# Side-chain choices in a minibinder for a FabA/FabZ dehydratase

The target is the beta-hydroxyacyl-(acyl-carrier-protein) dehydratase FabA/FabZ from Trichlorobacter.

Target sequence: MPFQCLVATLLNPDPTTYLPHRYPFVMLDQVLEQQPGSFARARYRTSAALQAYPQTLLVEAVAQLSGIAAVEQQGEGGFLAAVDQARFGRAPQLGETLEVTARIIKSFGRLCLVEGQVLVGDEELLHVTLTLGIGPL

Starting binder sequence: SNDAESKELEAFLKEVKKLEKKFEKEGKLSKSELFGLKSIKVIMKAALKMAKAGNEEFAKNAEQIKEVYDYAKKLLEKIEKQ

All structures and outcomes described here are computed predictions, and none has been checked by experiment.

## The central helix and the target's strands

The first step applies S39Y, V42Q and I65V to the starting binder, our initial parent sequence, and predicted affinity decreases sharply. In the parent, S39 and V42 of helix 2 lie against target K106, D84 and L113, while I65 of helix 3 reaches target F108. The variant cannot be placed reliably, so its contacts offer no explanation.

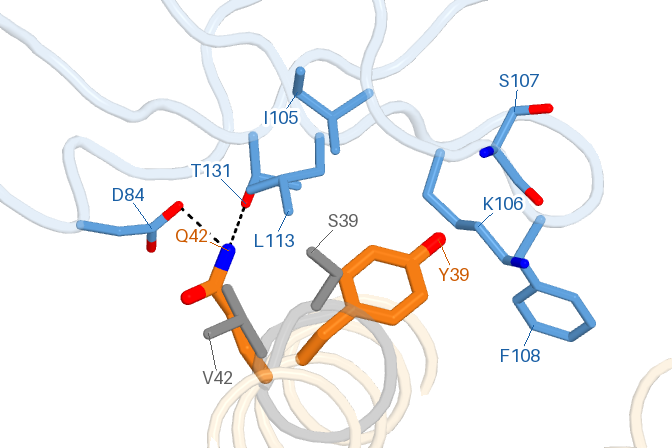
S39Y and V42Q near target D84, K106 and L113, with old side chains gray, new ones orange and target residues blue. Dashes in these pictures mark polar contacts in a single prediction; some don't hold up in repeat predictions, and the text doesn't count them.

Step 2 combines F35I and A46L in helix 2 with F58I in a loop, giving a large predicted loss. Binder L46 keeps target T131 and adds L111, but position 35 lets go of target I105, and position 58 of target F108 and L111. Isoleucine may lack the reach of the aromatic rings it replaces.

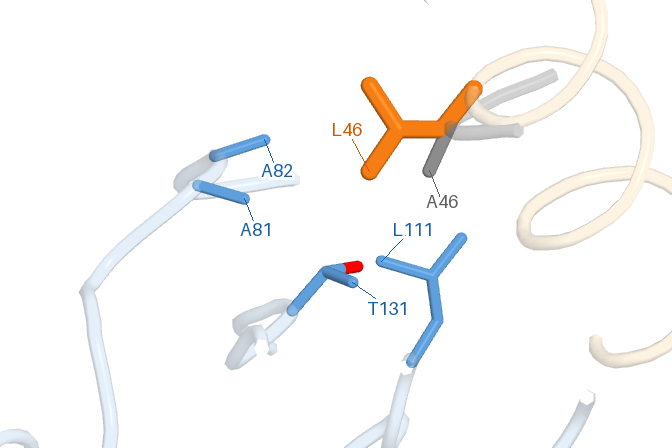
A46L beside target A81, A82, L111 and T131.

With F12Q in helix 1 and S39E, step 3 scores below the parent sequence. Binder Q12 only grazes target K106 and F108, where phenylalanine rested, and E39 meets target L113 instead of pairing with K106. Binder E57 gains a hydrogen bond to the target backbone, but E8 loses one, and I40 and V42 each give up some packing. Reduced nonpolar burial is a plausible cause.

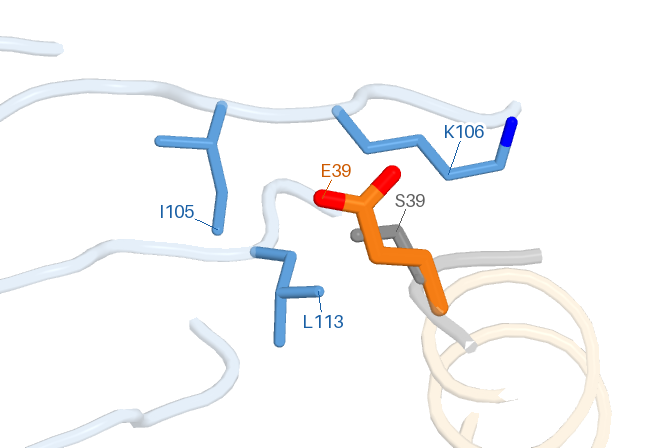
S39E with target I105, K106 and L113.

## The pocket around target F108

Step 4 makes the single mutation L9Y in helix 1, and predicted affinity falls steeply. L9 is among the binder side chains enclosing target F108, and with tyrosine there no dependable complex emerges. A larger ring with a polar hydroxyl probably fits this nonpolar space poorly.

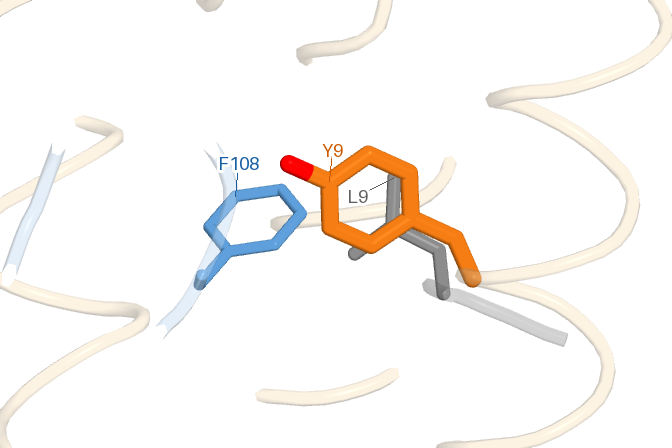
L9Y overlaid on the parent's pose beside target F108.

In step 5, A47D in helix 2 scores far below the parent sequence. The alanine methyl sits against target F108, whereas the variant has no convincing binding position. Burying a carboxylate beside a phenyl ring strips away its water without supplying a partner, which likely explains the loss.

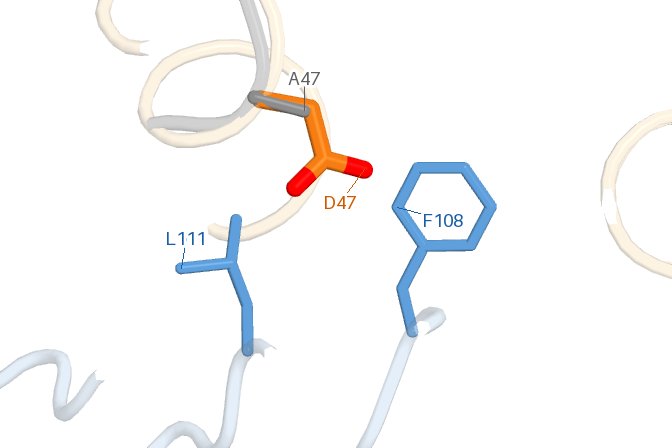
A47D overlaid on the parent's pose near target F108 and L111.

## The charged rim and the neighboring core

Step 6 brings V42A and K45R in helix 2 together with E57D in the loop, and predicted affinity increases. Binder E57 only brushed target R110, but the shorter D57 forms a salt bridge with it. A42 keeps target L113 while leaving D84, and position 45 makes no lasting contact either way. The charge pair is an attractive explanation, although no mutation is isolated. All three pass into the new parent sequence.

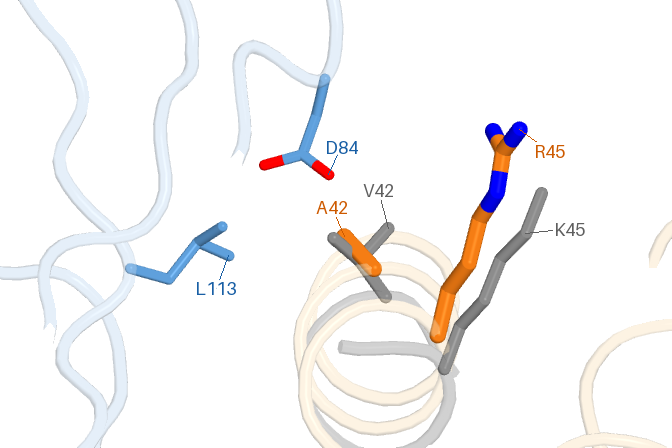
V42A and K45R with target D84 and L113.

E5K, A42K and D57Y make up step 7, a large predicted loss. Binder Y57 trades the salt bridge to target R110 for contact with F108, which K5 in helix 1 no longer holds. K42 reaches target D84 without forming a salt bridge. Removing two acids and adding two lysines may suit a site bearing K106 and R110 badly.

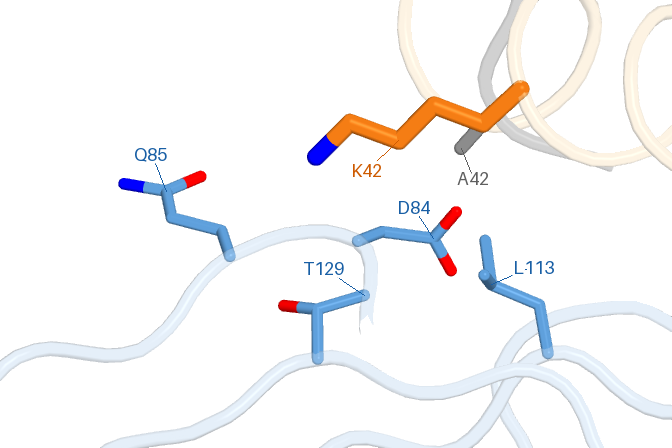
A42K among target D84, Q85, L113 and T129.

Step 8 places I40R, A42D and A47P in helix 2, and predicted affinity decreases greatly. Where I40 leaned on target K106, arginine now sets one positive charge near another. Binder D42 nearly loses target L113. P47 touches target F108 and L111, but proline lacks a backbone NH and may strain the helix here. Any of these could contribute.

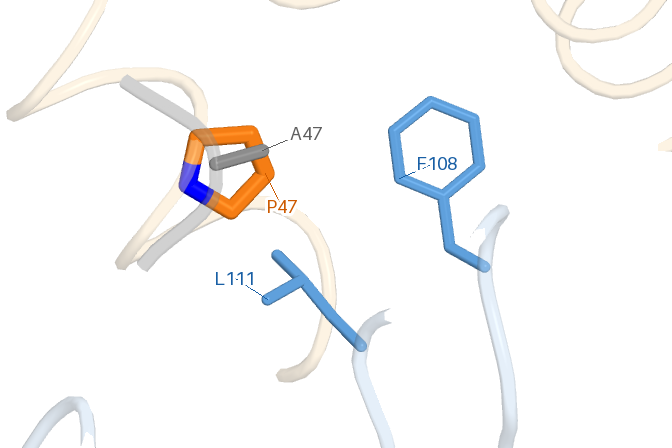
A47P next to target F108 and L111.

Step 9, carrying L9I, S39Q and F58M, scores far below its parent. Binder I9 still meets target F108, M58 retains F108 and L111, and Q39 extends from target K106 to I105 and L113 as well. Binder M50 shifts from target F79 to L111. The contacts do not explain the result: touching the same residues need not mean fitting them equally well.

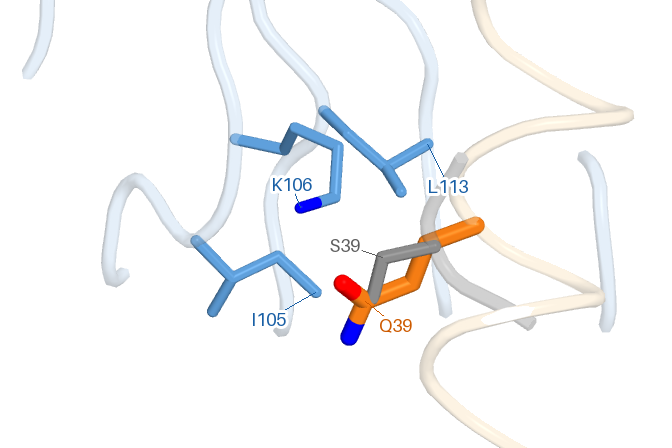
S39Q alongside target I105, K106 and L113.

## The target's turn from S107 to L111

Step 10 pairs E8A in helix 1 with A47E, for a large predicted loss. In the parent, E8 lies on target F108 and hydrogen-bonds to the backbone of G109, which an alanine side chain cannot do. The variant yields no trustworthy placement. Given A47D, an acid at binder position 47 is a likely contributor.

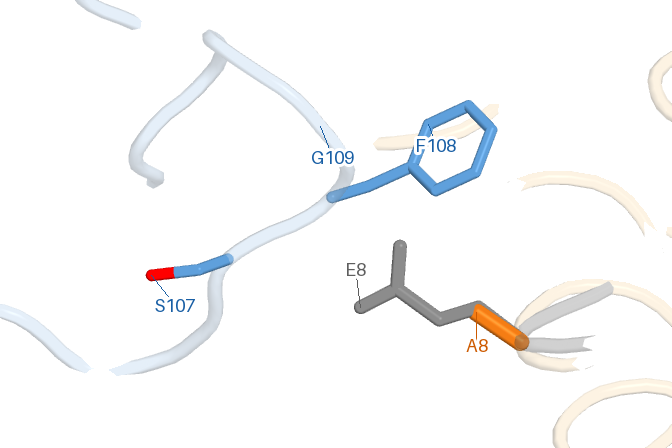
E8A overlaid on the parent's pose by target S107, F108 and G109.

In step 11, E8Q and F12W in helix 1 give a predicted gain. Binder Q8 hydrogen-bonds to the backbone of target S107, replacing the glutamate's contacts; its amide can donate a hydrogen bond as well as accept one. W12 keeps target K106 and F108, perhaps covering them more fully with its broader ring. Elsewhere, binder I43 gains target L113 and M50 leaves target F79. The mutations' contributions cannot be cleanly separated, and both join the parent sequence.

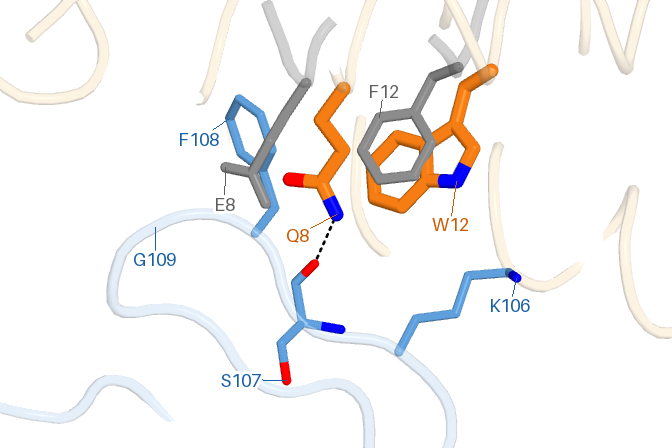
F12W and E8Q with target K106, S107, F108 and G109.

Step 12 introduces S39A, A46G and F58L, and predicted affinity drops sharply. Binder A39 still meets target K106, but G46 hardly reaches target T131, and L58 keeps target F108 while losing L111. Smaller side chains probably leave gaps, and glycine may also loosen helix 2.

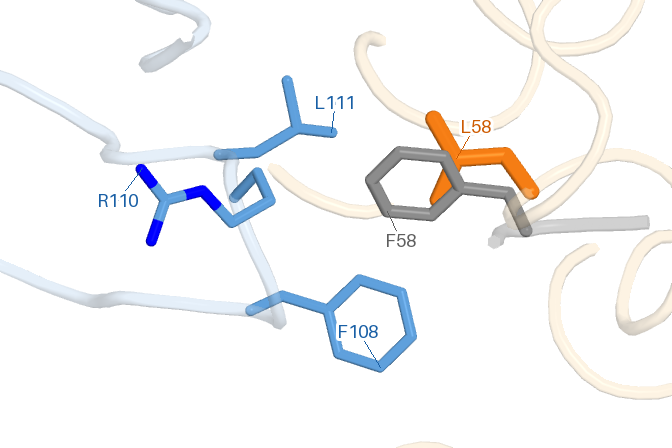
F58L near target F108, R110 and L111.

E5N, Q8E and F58M, in step 13, score below the parent sequence. Binder N5 and M58 keep their target partners, while restoring E8 removes the hydrogen bond to target S107. This is consistent with a useful role for Q8, although losing the ring at position 58 could matter too.

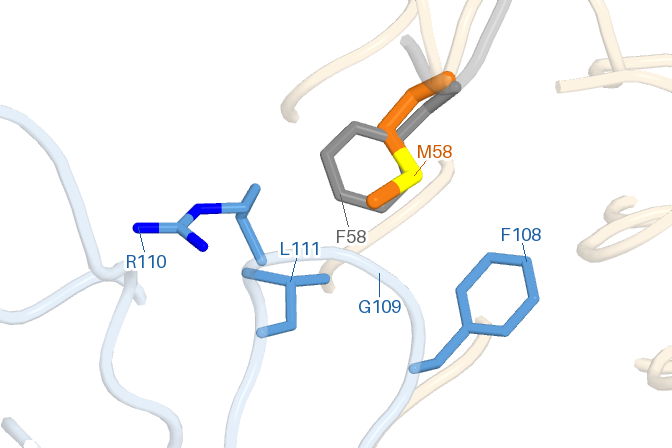
F58M beside target F108, G109, R110 and L111.

## Where helices 1 and 2 meet the target

Step 14 combines W12I with A47F and produces a large predicted loss. Both parent residues touch target F108, and W12 also covers K106. With no reliable complex to inspect, we can only infer that isoleucine offers too little surface, that phenylalanine crowds the space alanine occupied, or both.

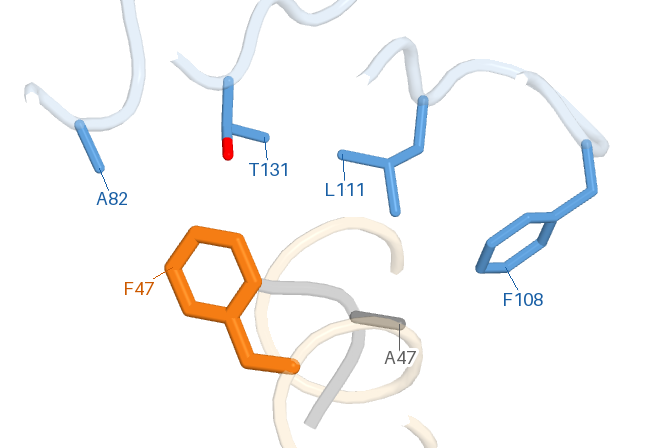
A47F with target A82, F108, L111 and T131.

With Q8V, G36Y and M50I in step 15, predicted affinity decreases steeply. The parent's Q8 bonds to target S107, while G36 and M50 in helix 2 only skim the surface. The variant sits differently, with V8 on target P54 and L57 and I50 on target F88. Losing the hydrogen bond or adding bulk near target K106 may disfavor the original arrangement.

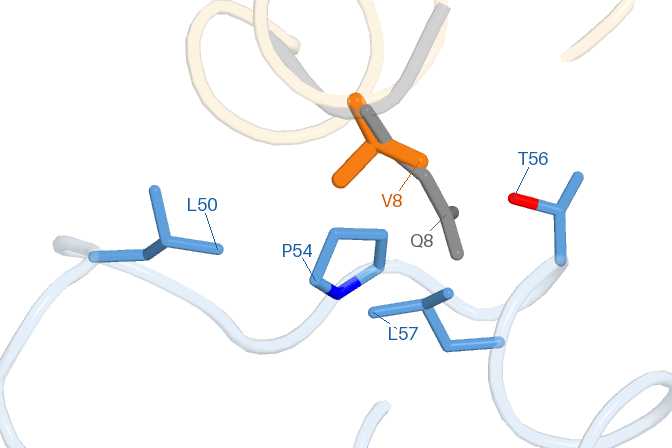
Q8V near target L50, P54, T56 and L57, with the parent overlaid on the variant's pose.

Step 16, E5H with I43V, scores far below the parent sequence. Binder E5 rests on target F108, and I43 in helix 2 spans target K106 to F108 and L111 to L113. The variant has no well-defined placement. Removing even one carbon from so central a side chain could matter, but the histidine may share responsibility.

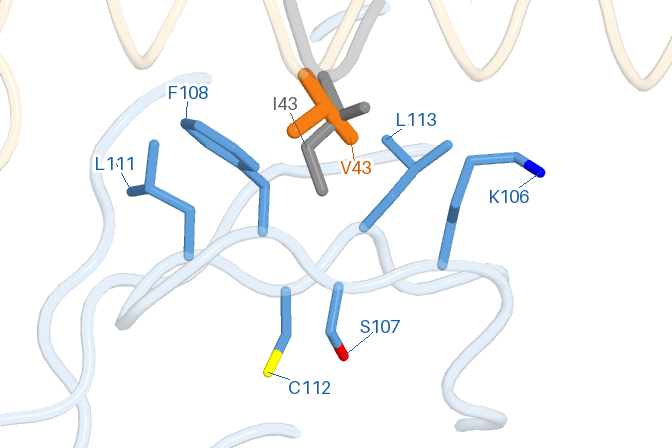
I43V among target K106, S107, F108, L111, C112 and L113.

Step 17 makes A46P alone, and predicted affinity increases. Alanine touched target T131; proline keeps it and adds A82 and L111. Proline often disrupts helices, but here its compact ring seems to fill a shallow nonpolar space. Shape may matter more than size, since leucine also reached L111 yet belonged to a lower-scoring combination, as did glycine. P46 enters the parent sequence.

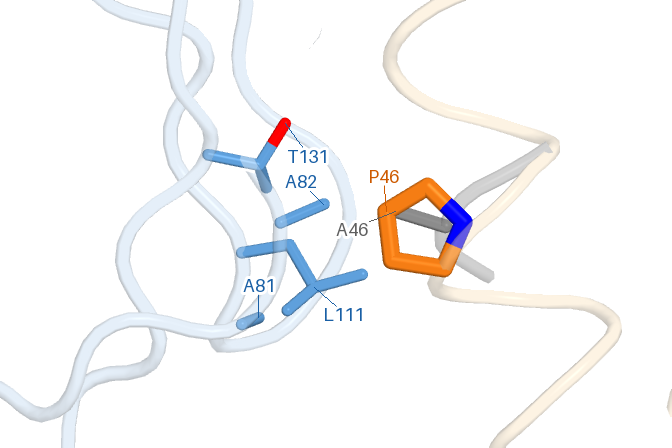
A46P beside target A81, A82, L111 and T131.

In step 18, E5L and D57E bring a predicted loss. Binder L5 stays on target F108. E57 touches target G109 and R110 and hydrogen-bonds to the R110 backbone, but the salt bridge is gone. As in step 6, the shorter acid appears better placed for charge pairing, though E5L may also contribute.

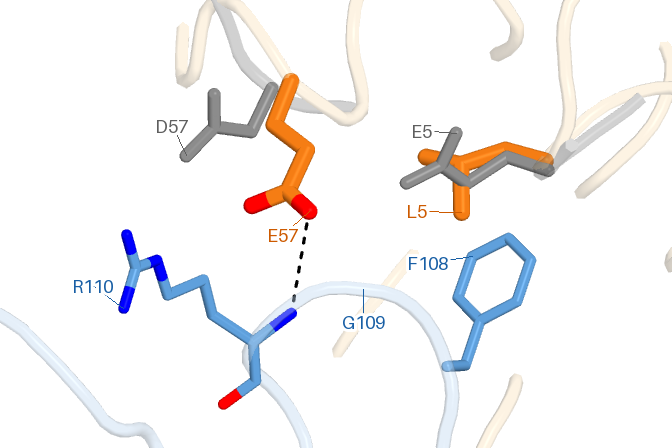
E5L and D57E near target F108, G109 and R110, with the parent overlaid on the variant's pose.

## The interface as a whole

The best design comes from step 17. It carries E8Q, F12W, V42A, K45R, A46P and E57D, has a confidently modelled interface, and scores far above the starting binder.

Final sequence: SNDAESKQLEAWLKEVKKLEKKFEKEGKLSKSELFGLKSIKAIMRPALKMAKAGNEDFAKNAEQIKEVYDYAKKLLEKIEKQ

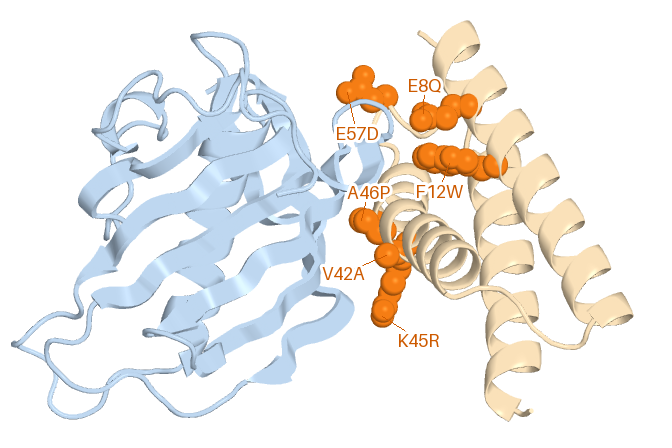
The final complex, with the target pale blue, the binder pale orange and side chains that differ from the start as orange spheres.

The predictions favor a close, largely nonpolar enclosure for target F108, built from binder L9, W12, I43, M44, A47, F58 and I65, with E5 also touching it. Aromatic rings appear to suit binder positions 12 and 58, leucine position 9, isoleucine position 43 and alanine position 47. Along the target's strands, the favored design sets binder F35 on I105, S39 and I40 on K106, a small A42 on D84 and L113, and P46 on A82, L111 and T131.

At the edge, the predictions favor an amide at binder position 8 for the backbone of target S107, and a short acid at 57 for target R110. They disfavor tyrosine at 9 and aspartate at 47. Those two warnings and the benefit of P46 rest on single mutations, while the other preferences are inferred from combinations. With that caution, avoid bulk at binder position 47, positive charge beside target K106, and trimming the side chains at binder positions 35, 43 and 58.